# Antibody substitutions against a HicA family toxin

The target is a type II toxin-antitoxin system HicA family toxin from Gammaproteobacteria.

Target sequence (residues written without a prefix): MSQHNKYLTKMRSNPHNWRIEQIESIAHQYQVTVRKTSGSHVIFSHPNLIELLSIPAHRPIKPIYVKKFVKLIELLQSIKNEHS

Starting antibody Fv (heavy chain H: and light chain L:, each numbered sequentially): VH: EVQLVESGGVVVQPGGSLRLSCAASGFTFSEYYMSWVRQAPGKGLEWVSLIQDIEDNKYYADSVKGRFTISRDNSKNSLYLQMSSLRAEDTALYYCASLYNYLDLTPSEVMDVWGKGTTVTVSS VL: DIQMTQSPSSLSASVGDRVTITCQASQVIVKLLNWYQQKPGKAPKLLIYDATKLHTGVPSRFSGSGSGTDFTFTISSLQPEDIATYYCQQYLASPLTFGPGTKVDIK

The predicted pose of the binder on its target:
């Protein structure tokens, strides 16, 4: 089990007290495009999906956004696993 | 009452332009992806375009890319399709429809709203 | 682009029959697949989302199964009001392609 899977498992079971920088780091590992707006939001997208996620970057990161992020990564994992 | 109402469909000449409108009511329009889906007479459904709820990101079918522009005005609960360089093959009934966001999905958040459509005929 | 195919293109069945329609994607779409019903002269109506989940208010005789590229839609006991064309649609990636449709009639 990879290190980023361990973080995803932790996020899934406890979506509290995560920082935007941790989310961005995991996003890069999954080749998710990270774009910062002129405001306080960070945009997460992937060329293989129409879904995108905007997360307000100010602390604390609300658990609902952490849950949405986990769902995005799990979708990408499911696509990869079915191809391999 | 949850409702989508399309308007603006008319007969136009090939090469012409036309703007379709879709008015939404009874739900929080700004929280949903919105799409245009068309159906040529006697044919199946063809997805045309989608605009997301965040950042107004826009997606188009290859057949309309460069000719059609989707837009939304959340303050007016309205969706638009600006069509240009129209061709005979664009003749269809155009539906406005909501689409749920997979990432936000709960059973209560799955919204399926379609208008009755507006007819566009491209004819010489 | 992800191409969607459906089989059969049309069918006729008796009231009470089990009806099965298949849909195949040219690429893996996991479970991001909708099934729509369109009755003559009407807008489409969502029956099944996320490949297997019944939309609110849809009768339990309708069901969906599958994941990956191969999907099945079933009407367990066909009713007269089920005369319609049925479409699958993938919503993983743009363009959000529909299948060509399956027309269901009563014998």
């Amino acid at each position: 089990m990879s290190q980023h899977n361990k973080y995803l498992t932790k996020m899934r079971s406890n979506p509290h007290n995560w920082r935007i920088e941790q989310i961005e780091s995991i996003a890069h590992q999954y080749q998710v495009t990270v774009r910062k707006t002129s405001g306080s939001h960070v945009i997460f997208s992937h060329p293989n999906l129409i879904e995108l996620l905007s997360i307000p970057a100010h602390r604390p990161i609300k658990p609902i956004y952490v849950k949405k992020f986990v769902k995005l990564i799990e979708l990408l994992q499911s696509i990869k696993n079915e191809h391999s | 009452e949850v409702q989508l109402v399309e308007s603006g469909g008319v007969v136009v000449q090939p090469g012409g332009s036309l703007r379709l409108s879709c008015a939404a009511s009874g739900f929080t329009f700004s929280e949903y992806y919105m799409s245009w889906v068309r159906q040529a007479p006697g044919k199946g459904l063809e997805w045309v375009s989608l605009i997301q709820d965040i950042e107004d990101n826009k997606y188009y079918a290859d057949s309309v890319k460069g000719r059609f522009t989707i837009s939304r005005d959340n303050s007016k609960n309205s969706l638009y399709l600006q069509m240009s360089s129209l061709r005979a093959e664009d003749t269809a009934l155009y539906y406005c429809a909501s689409l749920y966001n997979y990432l936000d999905l709960t059973p209560s958040e799955v919204m399926d709203v379609w208008g009755k459509g507006t007819t566009v005929t491209v004819s010489s | 682009d992800i191409q969607m195919t459906q089989s059969p293109s049309s069918l006729s069945a008796s009231v009470g029959d089990r009806v099965t329609i298949t849909c195949q994607a040219s690429q893996v779409i996991v479970k991001l697949l909708n099934w729509y019903q369109q009755k003559p002269g009407k807008a489409p109506k969502l029956l099944i989302y996320d490949a297997t989940k019944l939309h609110t208010g849809v009768p339990s005789r309708f069901s969906g199964s599958g994941s990956g590229t191969d999907f099945t839609f079933t009407i367990s006991s066909l009713q007269p009001e089920d005369i319609a064309t049925y479409y699958c649609q993938q919503y993983l990636a743009s363009p959000l392609t529909f299948g060509p449709g399956t027309k269901v009639d009563i014998k």

All structures and binding effects here are model predictions, and experiments might show something different.

## H:tyrosine 33 to histidine, H:leucine 50 to isoleucine and H:tyrosine 102 to histidine

Is binding lost with these three substitutions? Yes, predicted binding declines. In CDR-H3, H:Tyr102 lies against Glu51, Lys71 and Leu75 and makes backbone hydrogen bonds to the first two, whereas histidine only grazes Glu51. H:His33 makes no lasting contact, though H:Ile50 settles against the target's Ile50. Losing the tyrosine's contacts probably hurts, but this variant does not isolate it.

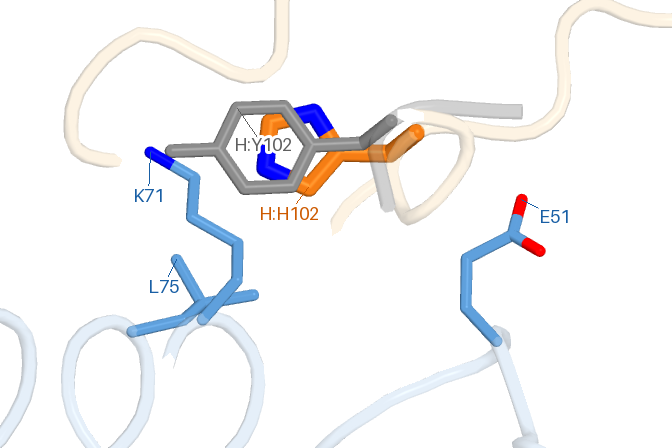
H:tyrosine 102 to histidine near Glu51, Lys71 and Leu75, with the old side chain gray, the new one orange and target residues blue. Here and below, any dashes link polar atoms that lie close in one sampled model; the text counts only contacts that most of the models share.

## H:glutamine 52 to asparagine, H:tyrosine 102 to phenylalanine and H:aspartate 104 to asparagine

If we introduce this set, does binding go down? No, it is predicted to hold steady. In CDR-H2, the shorter H:Asn52 loses glutamine's hydrogen bond to the Ile50 backbone. H:Phe102 keeps most of tyrosine's contacts, H:Asn104 adds a backbone hydrogen bond to Lys71, and H:Asp56 forms a salt bridge with Arg35. Gains and losses may cancel, and the parent sequence stays.

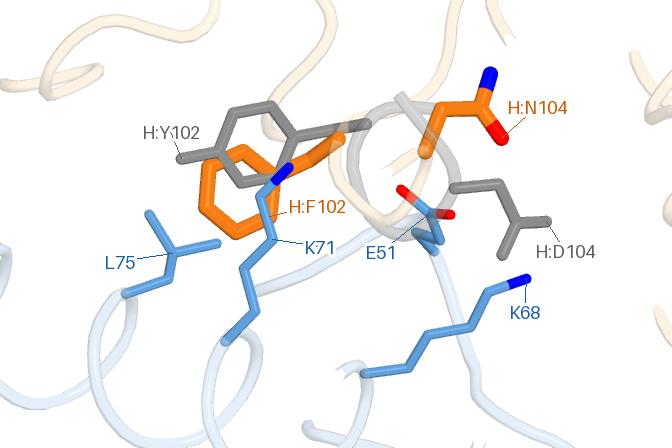
H:tyrosine 102 to phenylalanine and H:aspartate 104 to asparagine, with Glu51, Lys68, Lys71 and Leu75.

## L:leucine 92 to isoleucine

Is binding worse or better with isoleucine at this CDR-L3 position? Better, in the prediction. Both residues nestle against Leu49 and Ile79 and share a backbone hydrogen bond with Ile50. Isoleucine gives up the contact with Leu75, so the contacts do not explain the gain. This variant becomes the parent sequence.

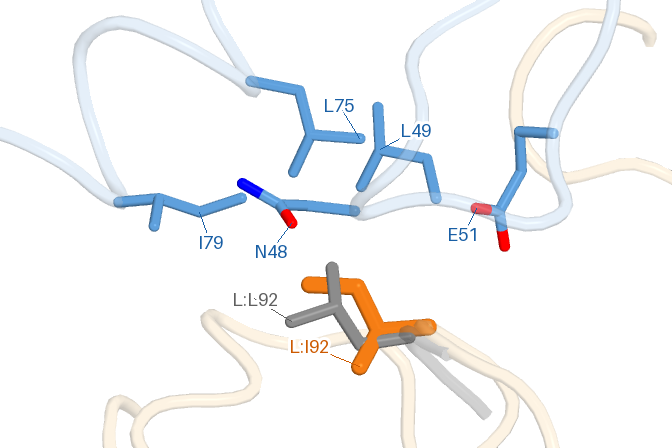
L:leucine 92 to isoleucine, with Asn48, Leu49, Glu51, Leu75 and Ile79.

## H:tyrosine 102 to arginine

Is binding lost with arginine here? Yes, modelled binding weakens. Tyrosine's packing against Glu51, Lys71 and Leu75 disappears, as does its backbone hydrogen bond to Lys71. Arginine makes only a backbone hydrogen bond to Glu51. A flexible, positive side chain seems a poor substitute for a ring beside a lysine and a leucine.

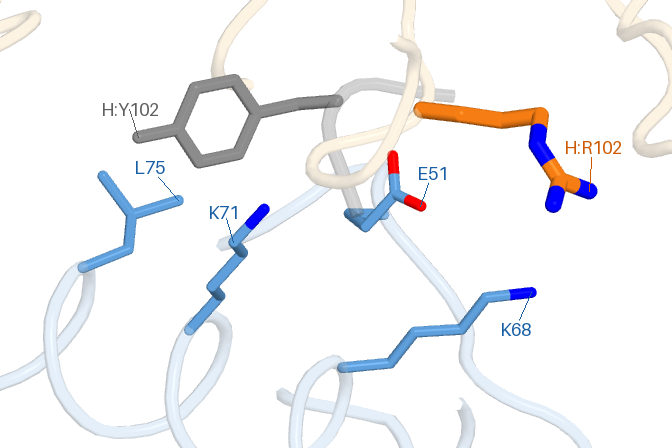
H:tyrosine 102 to arginine, with Glu51, Lys68, Lys71 and Leu75.

## H:tyrosine 59 to leucine, H:asparagine 101 to valine and L:alanine 93 to methionine

If we make these three changes, does binding go down? Yes, it is predicted to drop. H:Leu59 still covers Ile50, and L:Met93 reaches Asn48. However, valine's side chain cannot replace the hydrogen bond from H:Asn101 to the Leu52 backbone, and H:Tyr102 slips off Glu51. These losses along the target's loop may outweigh the added contact.

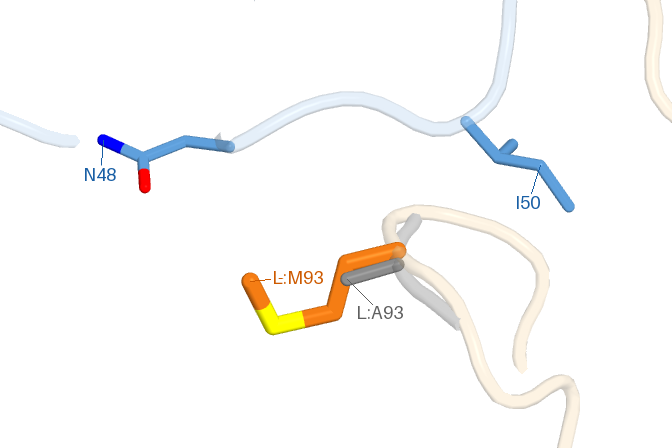
L:alanine 93 to methionine, with Asn48 and Ile50.

## H:glutamine 52 to asparagine, H:asparagine 57 to arginine and L:isoleucine 92 to leucine

Is binding worse or better with this combination? The prediction is worse. H:Asn52 again loses the bond to Ile50 and only brushes Leu52. H:Arg57 gains a hydrogen bond to Ser45, and L:Leu92 recovers Leu75. The return to leucine may contribute, given the earlier comparison, but the three effects cannot be separated.

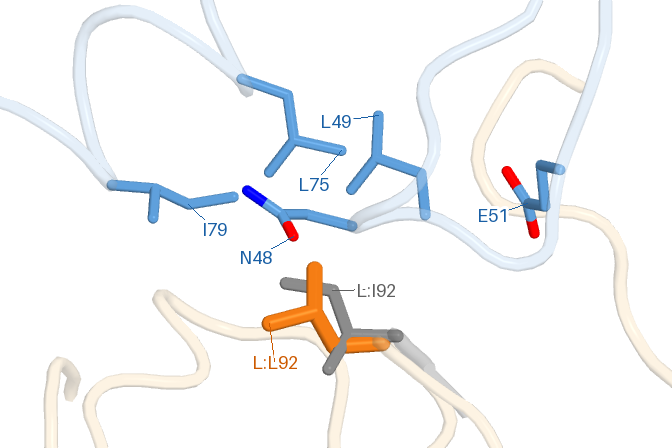
L:isoleucine 92 to leucine, with Asn48, Leu49, Glu51, Leu75 and Ile79.

## H:asparagine 101 to serine, L:isoleucine 92 to valine and L:leucine 96 to arginine

Is binding lost with this trio? Yes, predicted binding falls sharply. The smaller L:Val92 scarcely reaches Leu49 or Ile79 and loses the backbone bond to Ile50. L:Arg96 trades leucine's packing on Ile50 for a salt bridge with Glu51, while H:Ser101 bonds to Glu51 instead of the Leu52 backbone. The new polar contacts apparently cannot make up for the lost hydrophobic ones.

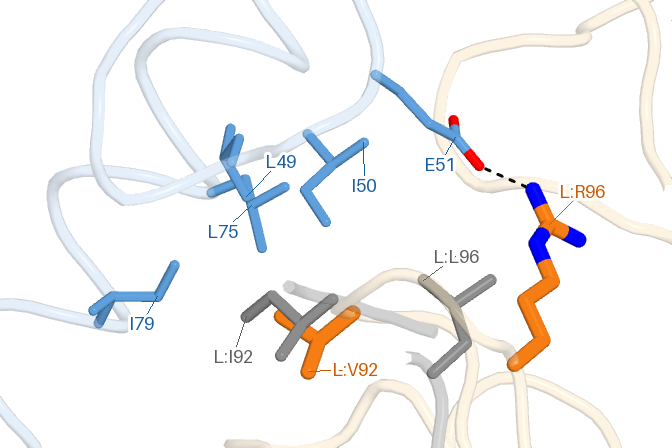
L:isoleucine 92 to valine and L:leucine 96 to arginine, with Leu49, Ile50, Glu51, Leu75 and Ile79.

## H:tyrosine 102 to phenylalanine

If we introduce phenylalanine alone, does binding go down? Yes, it drops in the model. The ring still meets Glu51 and Leu75, and the backbone bond to Lys71 survives, but packing against that lysine is lost. Tyrosine's hydroxyl may help seat the ring, and the companion substitutions may have masked its absence earlier.

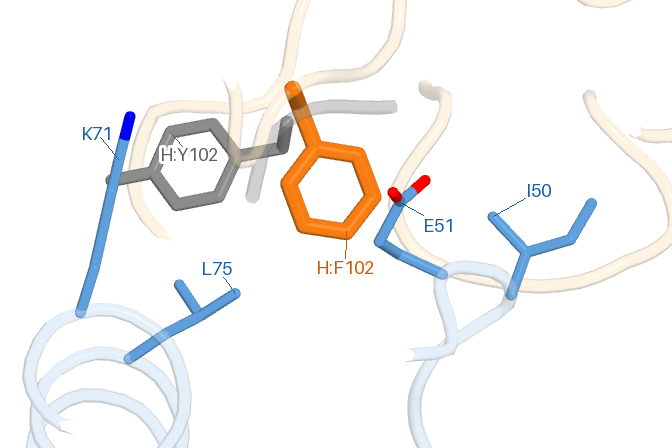
H:tyrosine 102 to phenylalanine, with Ile50, Glu51, Lys71 and Leu75.

## L:valine 28 to serine

Is binding worse or better with serine in CDR-L1? Worse, as computed. Valine rests against Glu82 and His83 near the target's C-terminus. Serine hydrogen-bonds to Glu82 but loses His83. A bond that competes with water may be worth less than valine's nonpolar contact.

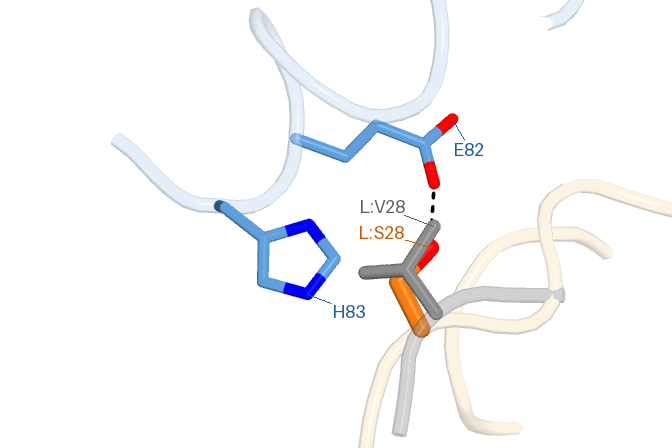
L:valine 28 to serine, with Glu82 and His83.

## L:tyrosine 91 to arginine

Is binding lost with arginine at this CDR-L3 site? No, a gain is predicted. Tyrosine only skims Ile50 and Glu51, whereas arginine forms a salt bridge with Glu51. Unlike arginine at H:102 or L:96, it adds a charge without giving up close packing, which likely explains the benefit. L:Arg91 joins L:Ile92 in the parent sequence.

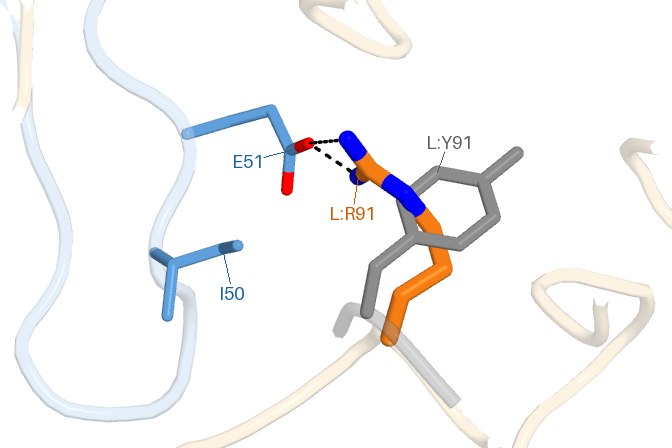
L:tyrosine 91 to arginine, with Ile50 and Glu51.

## H:leucine 103 to asparagine

If we put asparagine here in CDR-H3, does binding go down? Yes, predicted binding drops steeply. Leucine fits against Glu51, Lys71 and Leu72, while the polar asparagine makes only a backbone hydrogen bond to Lys68. Neighbouring H:Tyr102 also loses both backbone bonds, suggesting that leucine anchors this stretch of the loop.

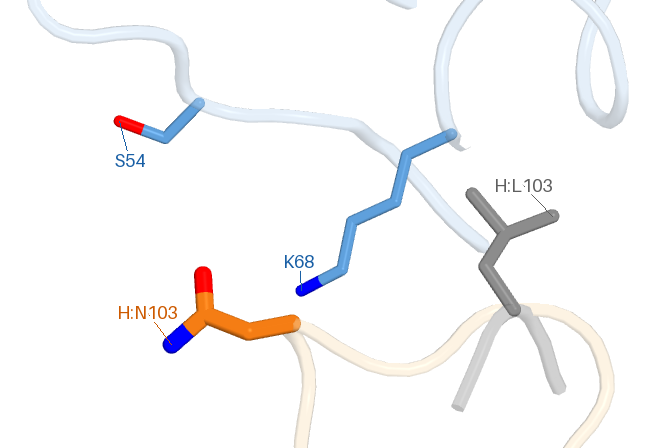
H:leucine 103 to asparagine, with Ser54 and Lys68, and the old binder overlaid on the new pose.

## H:tyrosine 33 to histidine, H:aspartate 104 to glutamine and L:arginine 91 to isoleucine

Is binding worse or better with these three? Neither; the prediction is about unchanged. L:Ile91 gives up the salt bridge, but H:His33 in CDR-H1 and H:Asn101 both gain hydrogen bonds to Glu51, and H:Gln104 adds a backbone bond to Lys71. Other partners for Glu51 may compensate for the arginine. The parent sequence is kept.

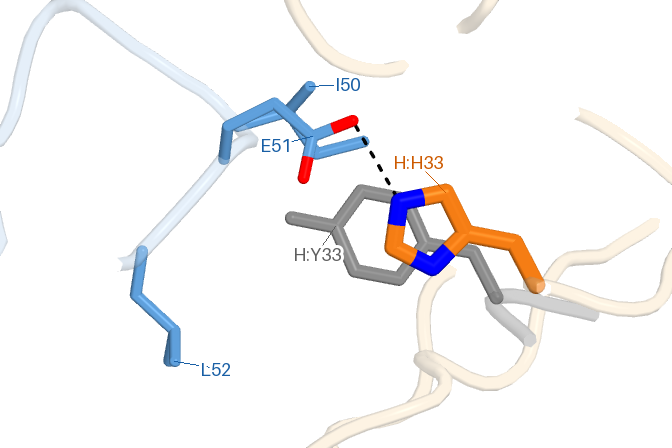
H:tyrosine 33 to histidine, with Ile50, Glu51 and Leu52.

## L:serine 94 to alanine

Is binding lost with alanine here? No, modelled binding is preserved. Both small residues sit at the fringe of Ile50, so the hydroxyl seems to matter little. The parent sequence retains serine.

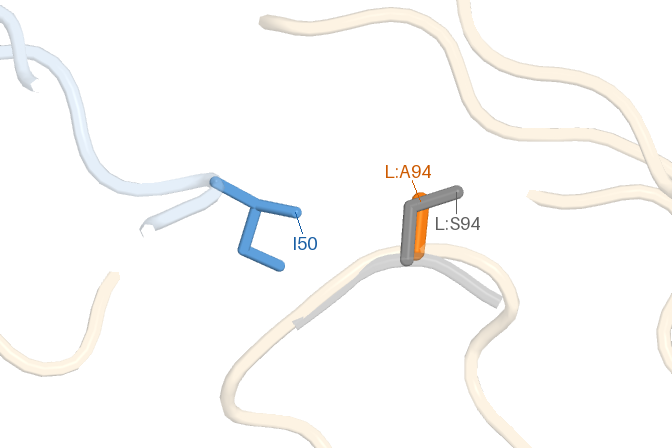
L:serine 94 to alanine, with Ile50.

## H:leucine 103 to tyrosine

If we introduce this larger residue, does binding go down? Yes, it is predicted to drop. Tyrosine keeps leucine's partners and adds Leu53 and Lys68, but H:Leu105 loses its contact with Lys68. The ring may crowd a site better suited to leucine; touching more residues need not mean a better fit.

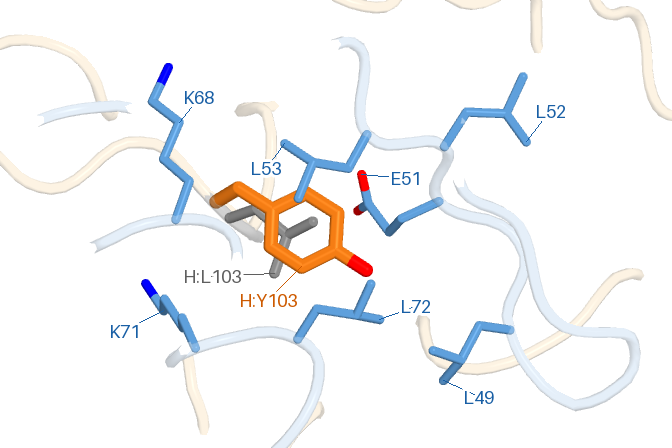
H:leucine 103 to tyrosine, with Leu49, Glu51, Leu52, Leu53, Lys68, Lys71 and Leu72.

## H:glutamine 52 to leucine, H:aspartate 53 to tryptophan and L:isoleucine 92 to leucine

Is binding worse or better with this set? Better, the model predicts. H:Leu52 sacrifices glutamine's hydrogen bond to Ile50 but stays against the target's Leu52. H:Trp53 joins it there, where aspartate made no lasting contact. L:Leu92 regains Leu75, and H:Leu50 closes on Ile50. Since isoleucine did better at L:92 when compared alone, the hydrophobic CDR-H2 pair is the likelier source, though neither substitution is isolated. This variant becomes the parent sequence.

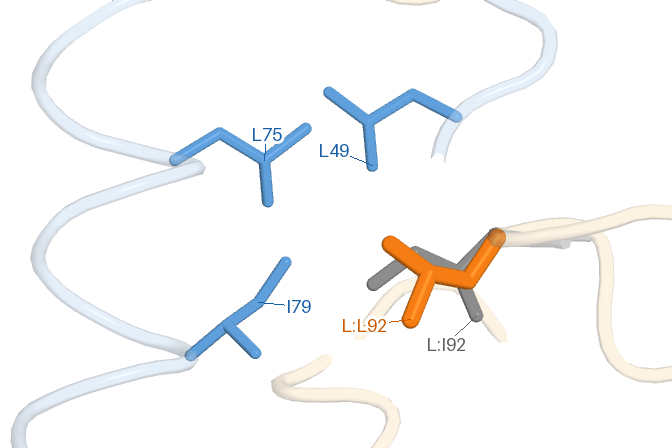
L:isoleucine 92 to leucine, with Leu49, Leu75 and Ile79.

## What this target wants from a binder

That last variant is the best overall, with far better predicted binding than the start and a confidently modelled interface. It carries H:Leu52, H:Trp53 and L:Arg91, with L:92 back at leucine.

Final sequence: VH: EVQLVESGGVVVQPGGSLRLSCAASGFTFSEYYMSWVRQAPGKGLEWVSLILWIEDNKYYADSVKGRFTISRDNSKNSLYLQMSSLRAEDTALYYCASLYNYLDLTPSEVMDVWGKGTTVTVSS VL: DIQMTQSPSSLSASVGDRVTITCQASQVIVKLLNWYQQKPGKAPKLLIYDATKLHTGVPSRFSGSGSGTDFTFTISSLQPEDIATYYCQQRLASPLTFGPGTKVDIK

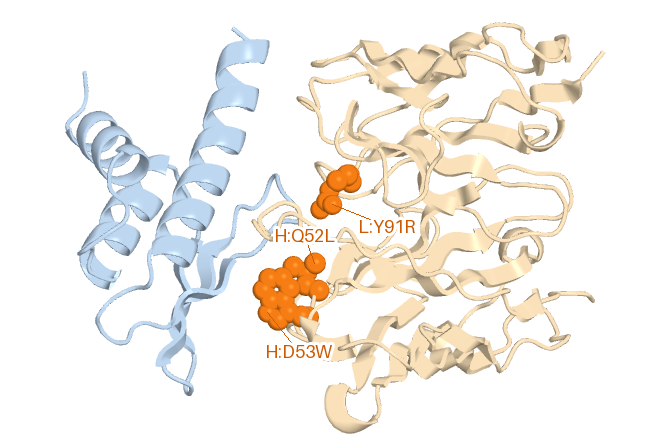
The final complex, with the target pale blue, the binder pale orange and side chains that differ from the start as orange spheres.

Along the target's loop, the predictions favor hydrophobic cover on either side of Glu51. H:Leu50, H:Tyr59 and L:Leu96 meet Ile50, while H:Leu52, H:Trp53 and H:Ile54 gather around Leu52. Glu51 itself suits a charged or hydrogen-bonding partner, such as L:Arg91.

On the helical surface, they favor tyrosine at H:102 and leucine at H:103, against Lys71, Leu72 and Leu75. Leucine or isoleucine at L:92 bridges Leu49 and Ile79, and valine at L:28 covers Glu82 and His83.

The predictions argue against replacing H:Tyr102, making H:103 polar or bulkier, and probably against shrinking L:92. Above all, they disfavor trading established nonpolar packing for a new hydrogen bond or salt bridge.